Side-chain changes in a nanobody against nucleoid-associated protein ENX17_00270

The binder covers a helical face near the start of the target chain, where hydrophobic side chains lie among lysines and glutamates, together with a loop near the chain's end that is rich in glycine and nonpolar residues. The target is the nucleoid-associated protein ENX17_00270 from unclassified Elusimicrobiota, possibly a single domain of it, and the binder is a 124-residue nanobody (VHH). All structures and binding outcomes are computed, and none is confirmed by measurement.

Target sequence: MDIFKLMKEATAMKSKLTQMEKELKNKIVETDLNGVKIKMNGKMELIELKLSPQLLTENINKIETTIFTAIQQTIKKSQEIMAEETKKITGGINIPGLM

Starting binder sequence: QVQLVESGGGLVQAGDSLRLACAASGITEGIIIWGWFRQAPGKEREYIARIRWDGGSTYYADSVKGRYTISRDNAKNTAYLQMNSLKPEDTANYYCAAIARGRGGGFFRLKPYWGQGTQVTVSS

The predicted pose of the binder on its target:
């Protein structure tokens, strides 16, 4: 079974890809929008969601719209971070199985 | 489960070209390495080519170097082997193989997969 030769090449890439994933987790992006504060990392994992008391005096539709917009903005920032890190490693080619 | 299916084999004459394809299907986190192997009758399986998903690392055995080209199309989860200037000694069962990330394991879990093979016969 000669698959070991392919596995060896895959293993040689492992530490580089693991390090990139670790760096994505450590890069934080924020949005602070009209009383909604959101933090995410470069893997789009939610780190923080806070609402101001002032926002809570608005009607429910306004609260929901503000939260939705803040989330969308933060996701976009996180995606930009992932694209930047991918460019450093592969020159822009997506890494298989990474969000 | 990843499934690899080779196609494009057949009977050709010496000097001809063939293009093999290896299509991956099923549940996968992503294929990071593609390889091609061949086994001639009565011989041990030979490792002949490899490519990373990003195209940055290739390997060719001396027996095929300059005549064979491995490539991949990440959007189609498919690898190719272009075989030019075929010789009778290239007659073999050709197998593709892949290393993929395991479900839920990230880069920490790497899983190997084999195709079933496609026959290439080169007549003089």
């Amino acid at each position: 079974m000669d698959i070991f030769k392919l596995m060896k090449e895959a293993t040689a890439m492992k530490s580089k890809l693991t390090q990139m994933e670790k760096e994505l987790k450590n890069k934080i992006v924020e949005t602070d929008l009209n009383g909604v504060k959101i933090k995410m990392n470069g893997k789009m994992e939610l780190i923080e969601l806070k609402l101001s008391p002032q926002l809570l005096t608005e009607n429910i539709n306004k609260i929901e719209t503000t939260i939705f917009t803040a989330i969308q903005q933060t996701i976009k920032k996180s995606q930009e971070i992932m694209a930047e890190e991918t460019k450093k490693i592969t020159g822009g080619i997506n890494i298989p199985g990474l969000m | 489960q990843v499934q690899l299916v080779e196609s494009g084999g057949g009977l050709v004459q010496a000097g001809d070209s063939l293009r093999l394809a290896c299509a991956a299907s099923g549940i996968t986190e992503g294929i990071i390495i593609w390889g091609w192997f061949r086994q001639a009758p009565g011989k041990e399986r030979e490792y002949i080519a490899r490519i990373r998903w990003d195209g940055g690392s290739t390997y060719y055995a001396d027996s095929v170097k300059g005549r064979y080209t491995i490539s991949r199309d990440n959007a189609k989860n498919t690898a190719y082997l272009q075989m030019n200037s075929l010789k009778p000694e290239d007659t073999a069962n050709y197998y593709c193989a892949a290393i993929a990330r395991g479900r839920g394991g990230g880069f920490f879990r790497l899983k190997p997969y084999w195709g079933q093979g496609t026959q290439v016969t080169v007549s003089s």

Numbering is sequential along each chain and follows no antibody scheme. Each step changes binder residues in the best design so far and is compared with that design. The starting binder cannot be placed on the target with confidence.

Step 1. The predicted binding change for I99→V + R101→I, both in CDR3, is an increase. The binder now has a defined position, with V99 against target L6, M7 and A10, and I101 against target K14. Isoleucine may suit the hydrocarbon stem of that lysine better than a like-charged arginine does, although the two changes are not separated here. Both are carried forward.

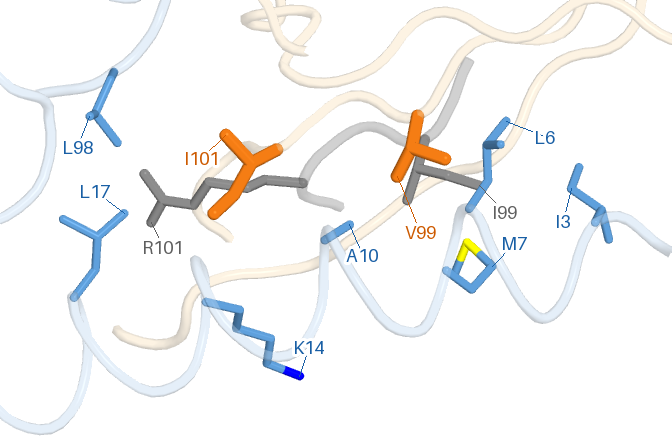
Close-up of I99→V + R101→I near target L6, M7, A10 and K14, with old side chains in gray, new ones in orange and target residues in blue. Only one of the repeated predictions is pictured each time, with dashes for its possible hydrogen bonds; the text counts only contacts that most of the models share.

Step 2. Against the target, the I101→L variant is predicted to perform on par with the best design so far. Leucine rests on I95 of the target loop, whereas isoleucine rests on K14 of the helix. One nonpolar contact apparently substitutes for the other, and I101 stays.

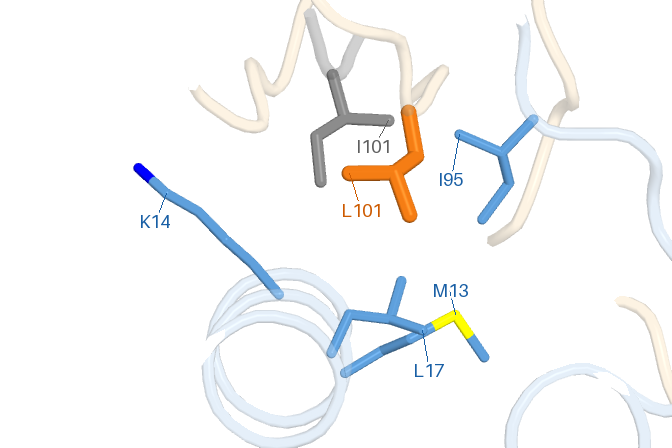
Close-up of I101→L with target M13, K14, L17 and I95.

Step 3. With S57→V + V99→I installed, the design is expected to be an equivalent binder. Position 57 in CDR2 only grazes target E9 with either side chain. I99 adds target I3 to the valine's contacts and binder R103 engages the target loop, but binder F37 and P112 lose target I3 and M7, respectively. Neither change is kept. Since isoleucine is tolerated at 99, the gain in step 1 more likely comes from position 101.

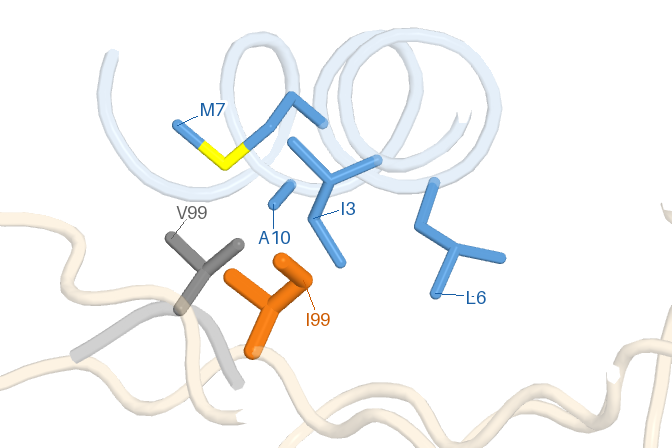
Close-up of V99→I with target I3, L6, M7 and A10.

Step 4. The modelled effect of E29→Y + G30→W + F108→I + L110→W on binding is negative. In CDR1, position 29 stays marginal, while W30 trades a backbone hydrogen bond to target P96 for contact with M13, T90, I93 and I95. In CDR3, the smaller I108 gives up target K14 and T18, and W110 gives up A10 and T11. Reduced coverage of the helix may outweigh the new contacts, but no single change can be blamed. All four are dropped.

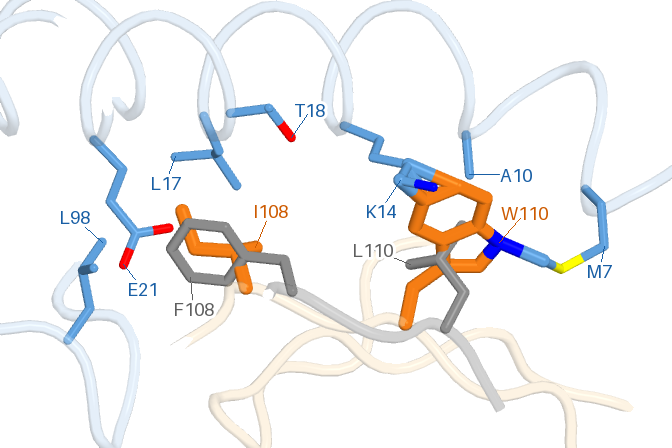
Close-up of F108→I + L110→W with target M7, A10, K14, L17, T18 and E21.

Step 5. For T28→Y + I32→F + V99→M + L110→H, the predicted binding change is a large decrease. The binder no longer has a reliable position on the target. T28 has no stable contact to lose, but binder I32, V99 and L110 all converge on target A10. Longer or ring-shaped side chains may crowd this closely fitted patch, though there are no dependable new contacts to confirm it. The set is discarded.

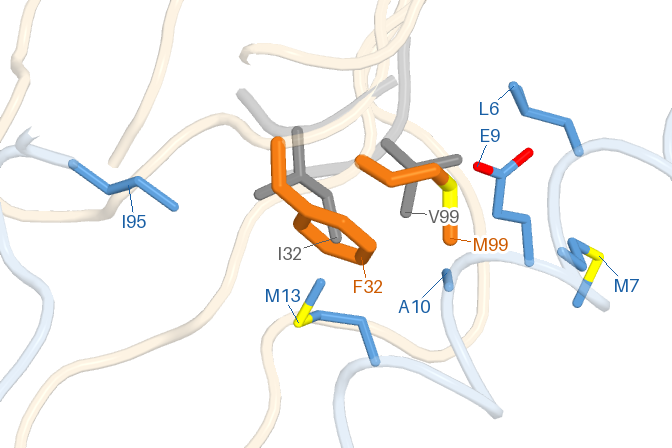
Close-up of V99→M + I32→F with target L6, M7, A10, M13 and I95.

Step 6. The E29→F + D54→Y variant is computed to perform about as well as the best design so far. Position 29 still only brushes target P96. In CDR2, Y54 lies against target I89, T90 and G91 instead of the aspartate's partner, I93, while binder I33 and W53 lose target A10 and M13, respectively. Gains at the edge seem to be offset on the helix, and neither change is retained.

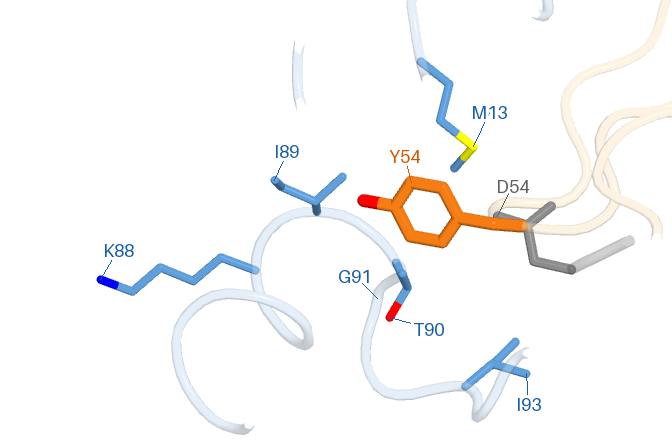
Close-up of D54→Y with target I89, T90, G91 and I93.

Step 7. With I101→V + R103→Q installed, the design is expected to be an inferior binder. V101 contacts target L17 and I95 rather than K14. Neutral Q103 cannot keep the arginine's salt bridge to target E21, and instead lies on G97, with a backbone hydrogen bond to P96. Losing either helix contact could explain the decline, and both changes are dropped.

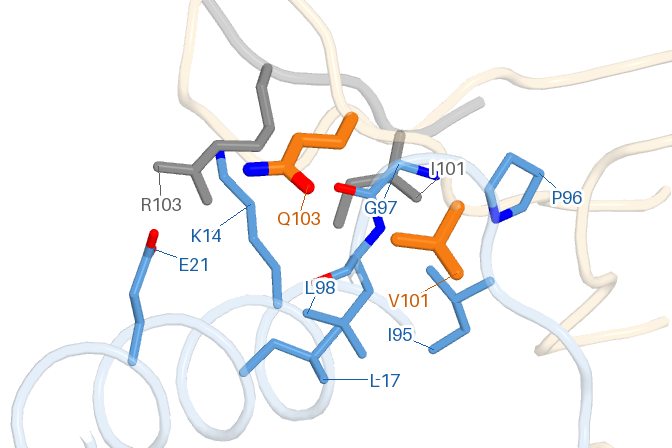
Close-up of R103→Q + I101→V with target K14, L17, E21, I95, P96 and G97.

Step 8. The predicted effect of G30→L on binding is neutral. Leucine reaches target I93, but the glycine's backbone hydrogen bond to target P96 disappears, which looks like an even exchange. Target I3 also passes from binder F37 to P112. G30 stays.

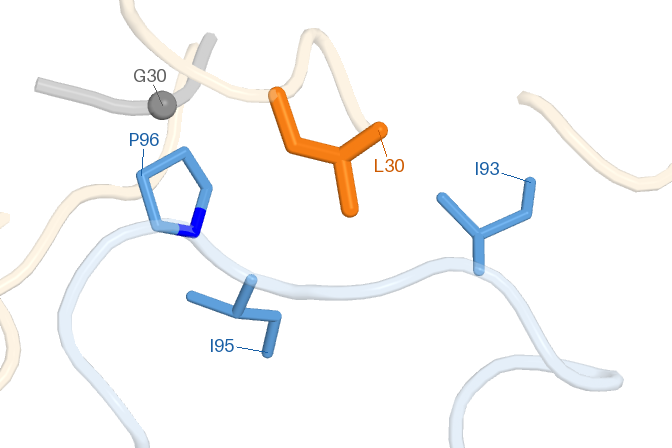
Close-up of G30→L with target I93, I95 and P96.

Step 9. For G106→D, the computed binding is essentially unchanged. The CDR3 glycine has no persistent target contact, and aspartate only skims target E21, probably too loosely for the like charges to matter. The change is not kept.

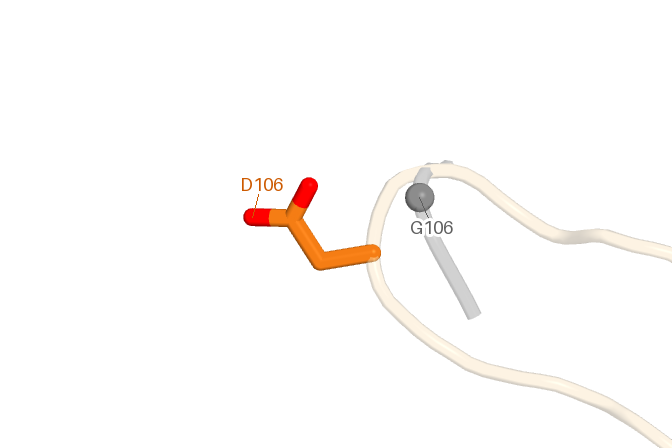
Close-up of G106→D, with no target residue near enough to be drawn.

Step 10. The G30→F + I32→V + G106→A + L110→N variant is predicted to match the best design so far. F30 replaces the backbone bond to target P96 with the same four contacts that tryptophan makes in step 4. V32 loses target I95, and A106 remains peripheral. N110 keeps target M7, A10 and K14, losing only T11, which suggests that a compact side chain fits here even when polar. None is carried forward.

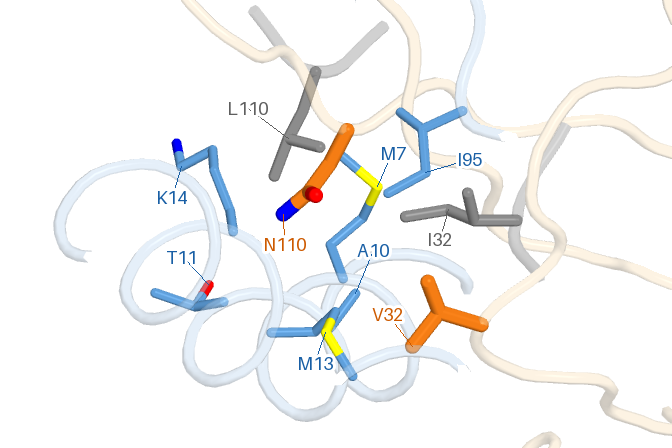
Close-up of L110→N + I32→V with target M7, A10, T11, M13, K14 and I95.

Step 11. With G102→Y installed, the design is expected to be a superior binder. Glycine makes no lasting contact at this CDR3 position, whereas tyrosine lies against target P96, a common pairing of aromatic and proline rings. Neighboring binder R103 gains a backbone hydrogen bond to P96 and contact with target L98, and framework R45 reaches target D2. The tyrosine probably helps hold CDR3 along the target loop, and it is carried forward.

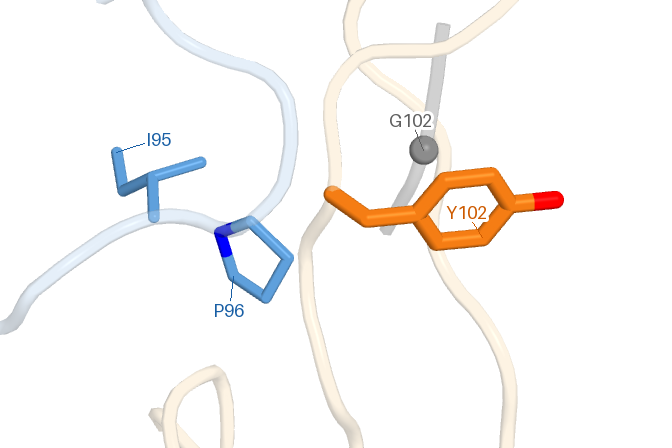
Close-up of G102→Y with target I95 and P96.

Step 12. The modelled effect of D54→N + R103→Y on binding is neutral. Position 54 now has no consistent target contact with either residue. Y103 replaces the salt bridge to target E21 with a hydrogen bond and packing, and preserves the contacts with P96, G97 and L98. It also removes a positive charge near target K43, which may compensate for the lost ion pair. Neither change is adopted at this step.

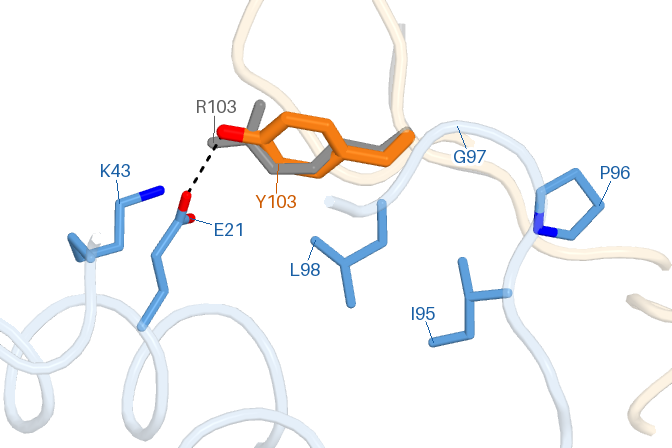
Close-up of R103→Y with target E21, K43, P96, G97 and L98.

Step 13. The predicted binding change for G35→M + V99→F + R103→H + L110→Y is a large decrease. M35 in CDR1 presses on target L6, which glycine only grazes, and F99 keeps the valine's partners. H103 hydrogen-bonds to target E21 in place of the salt bridge, while Y110 loses target M7 but hydrogen-bonds to T11. Binder I33 loses target L6, and F37 and R45 lose target D2. Three enlarged side chains may crowd the helix, but the contacts do not account for so large a drop. The set is discarded.

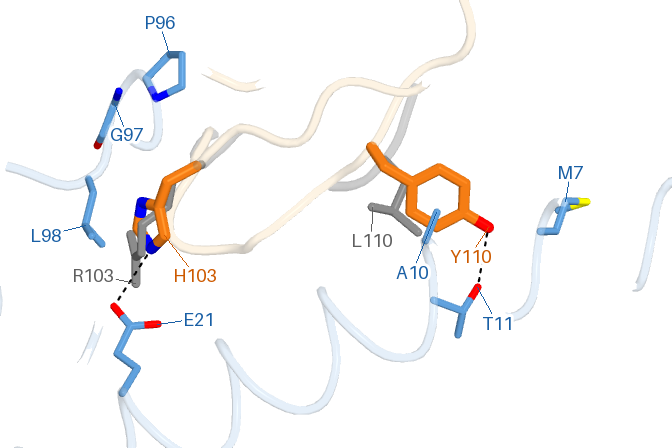
Close-up of R103→H + L110→Y with target M7, A10, T11, E21 and P96.

Step 14. The I33→A + A100→R + R103→Y + L110→V variant is predicted to perform better than the best design so far. A33 in CDR1 gives up the isoleucine's packing on target L6, E9 and A10, and R100 only brushes target P96. Y103 behaves as in step 12, and V110 keeps target M7, A10 and K14 with less bulk. Binder I101 shifts from target I95 to M13. Smaller side chains may let the helix seat more comfortably, but the contacts offer no clear explanation and no change can be credited alone. All four are carried forward.

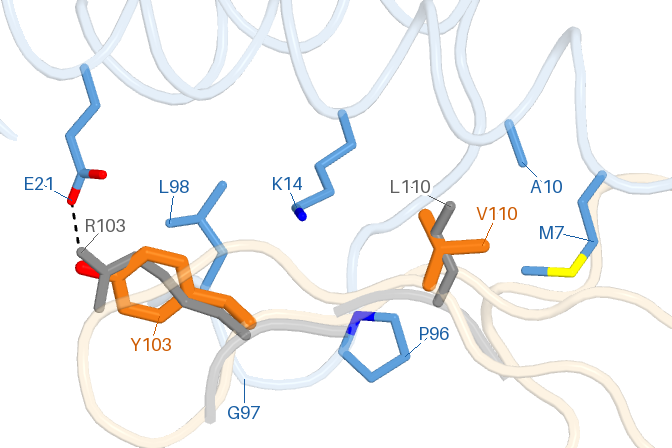
Close-up of R103→Y + L110→V with target M7, A10, K14, E21, P96 and L98.

Step 15. With I101→P installed, the design is expected to be a far inferior binder. Isoleucine packs against target M13 and K14, whereas proline only skims A10, I95 and P96. Binder Y103 also loses its hydrogen bond and packing with target E21, and framework Y47 loses target L6. Proline has little reach and restricts the backbone, so it probably both removes a contact and distorts CDR3. I101 stays.

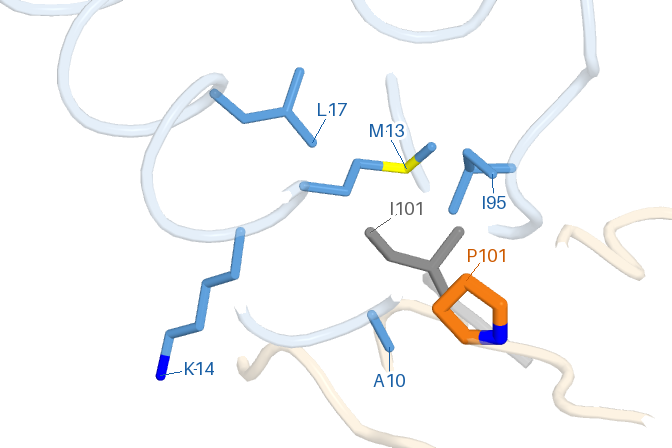
Close-up of I101→P with target A10, M13, K14 and I95.

Step 16. The computed effect of Y103→L on binding is negative. Leucine preserves the backbone bond to target P96 and the contacts with G97 and L98, but neither bonds to nor packs against E21. This single change suggests that position 103 needs to engage the glutamate as well as the loop. Y103 stays.

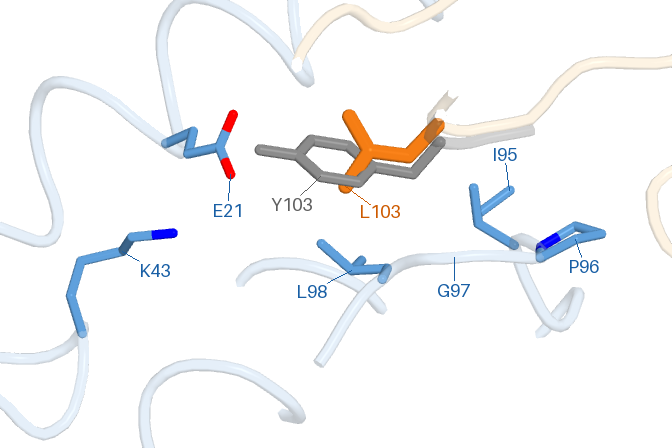
Close-up of Y103→L with target E21, P96, G97 and L98.

The best design overall is that of step 14, which carries I33→A + I99→V + A100→R + R101→I + G102→Y + R103→Y + L110→V. Its predicted binding is far better than that of the start, and its modelled interface is moderately confident.

Final binder sequence: QVQLVESGGGLVQAGDSLRLACAASGITEGIIAWGWFRQAPGKEREYIARIRWDGGSTYYADSVKGRYTISRDNAKNTAYLQMNSLKPEDTANYYCAAVRIYYGGGFFRVKPYWGQGTQVTVSS

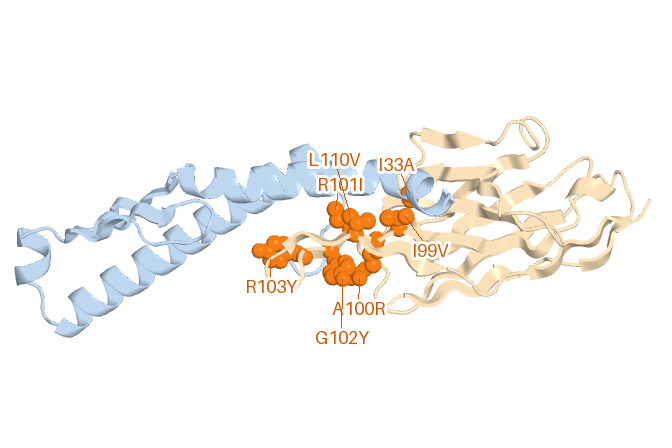
The whole final complex, with the target in pale blue, the binder in pale orange and the side chains that differ from the start as orange spheres.

The predictions favor a binder whose CDR3 holds both the target helix and the loop. On the helix, they favor compact side chains at binder 99 (valine or isoleucine, against L6 and M7) and 110 (valine, leucine or asparagine, against M7, A10 and K14). Position 101 suits isoleucine, against M13 and K14, or leucine. On the loop, they favor tyrosine at 102 against P96, the only gain traced to a single change. Position 103 suits tyrosine or arginine, which reach target E21 while lying along P96 to L98. A bond to E21 does not guarantee a good result, as the variant containing H103 shows.

Unchanged binder residues complete the modelled interface. F108 spans target L17, T18, E21, I95 and L98. Framework F37, Y47 and W114, together with P112, cover the start of the helix around target I3 and L6. R50 and R52 form salt bridges with target E9, while I32 and W53 meet target I93.

The predictions argue most directly against proline at binder 101 and leucine at 103. Methionine or phenylalanine at 99 and ring-bearing side chains at 110 also look unfavorable, although they appear only in combination with other changes. The substitutions tried at 29, 30, 54, 57 and 106 bring no predicted gain, even where they add contacts.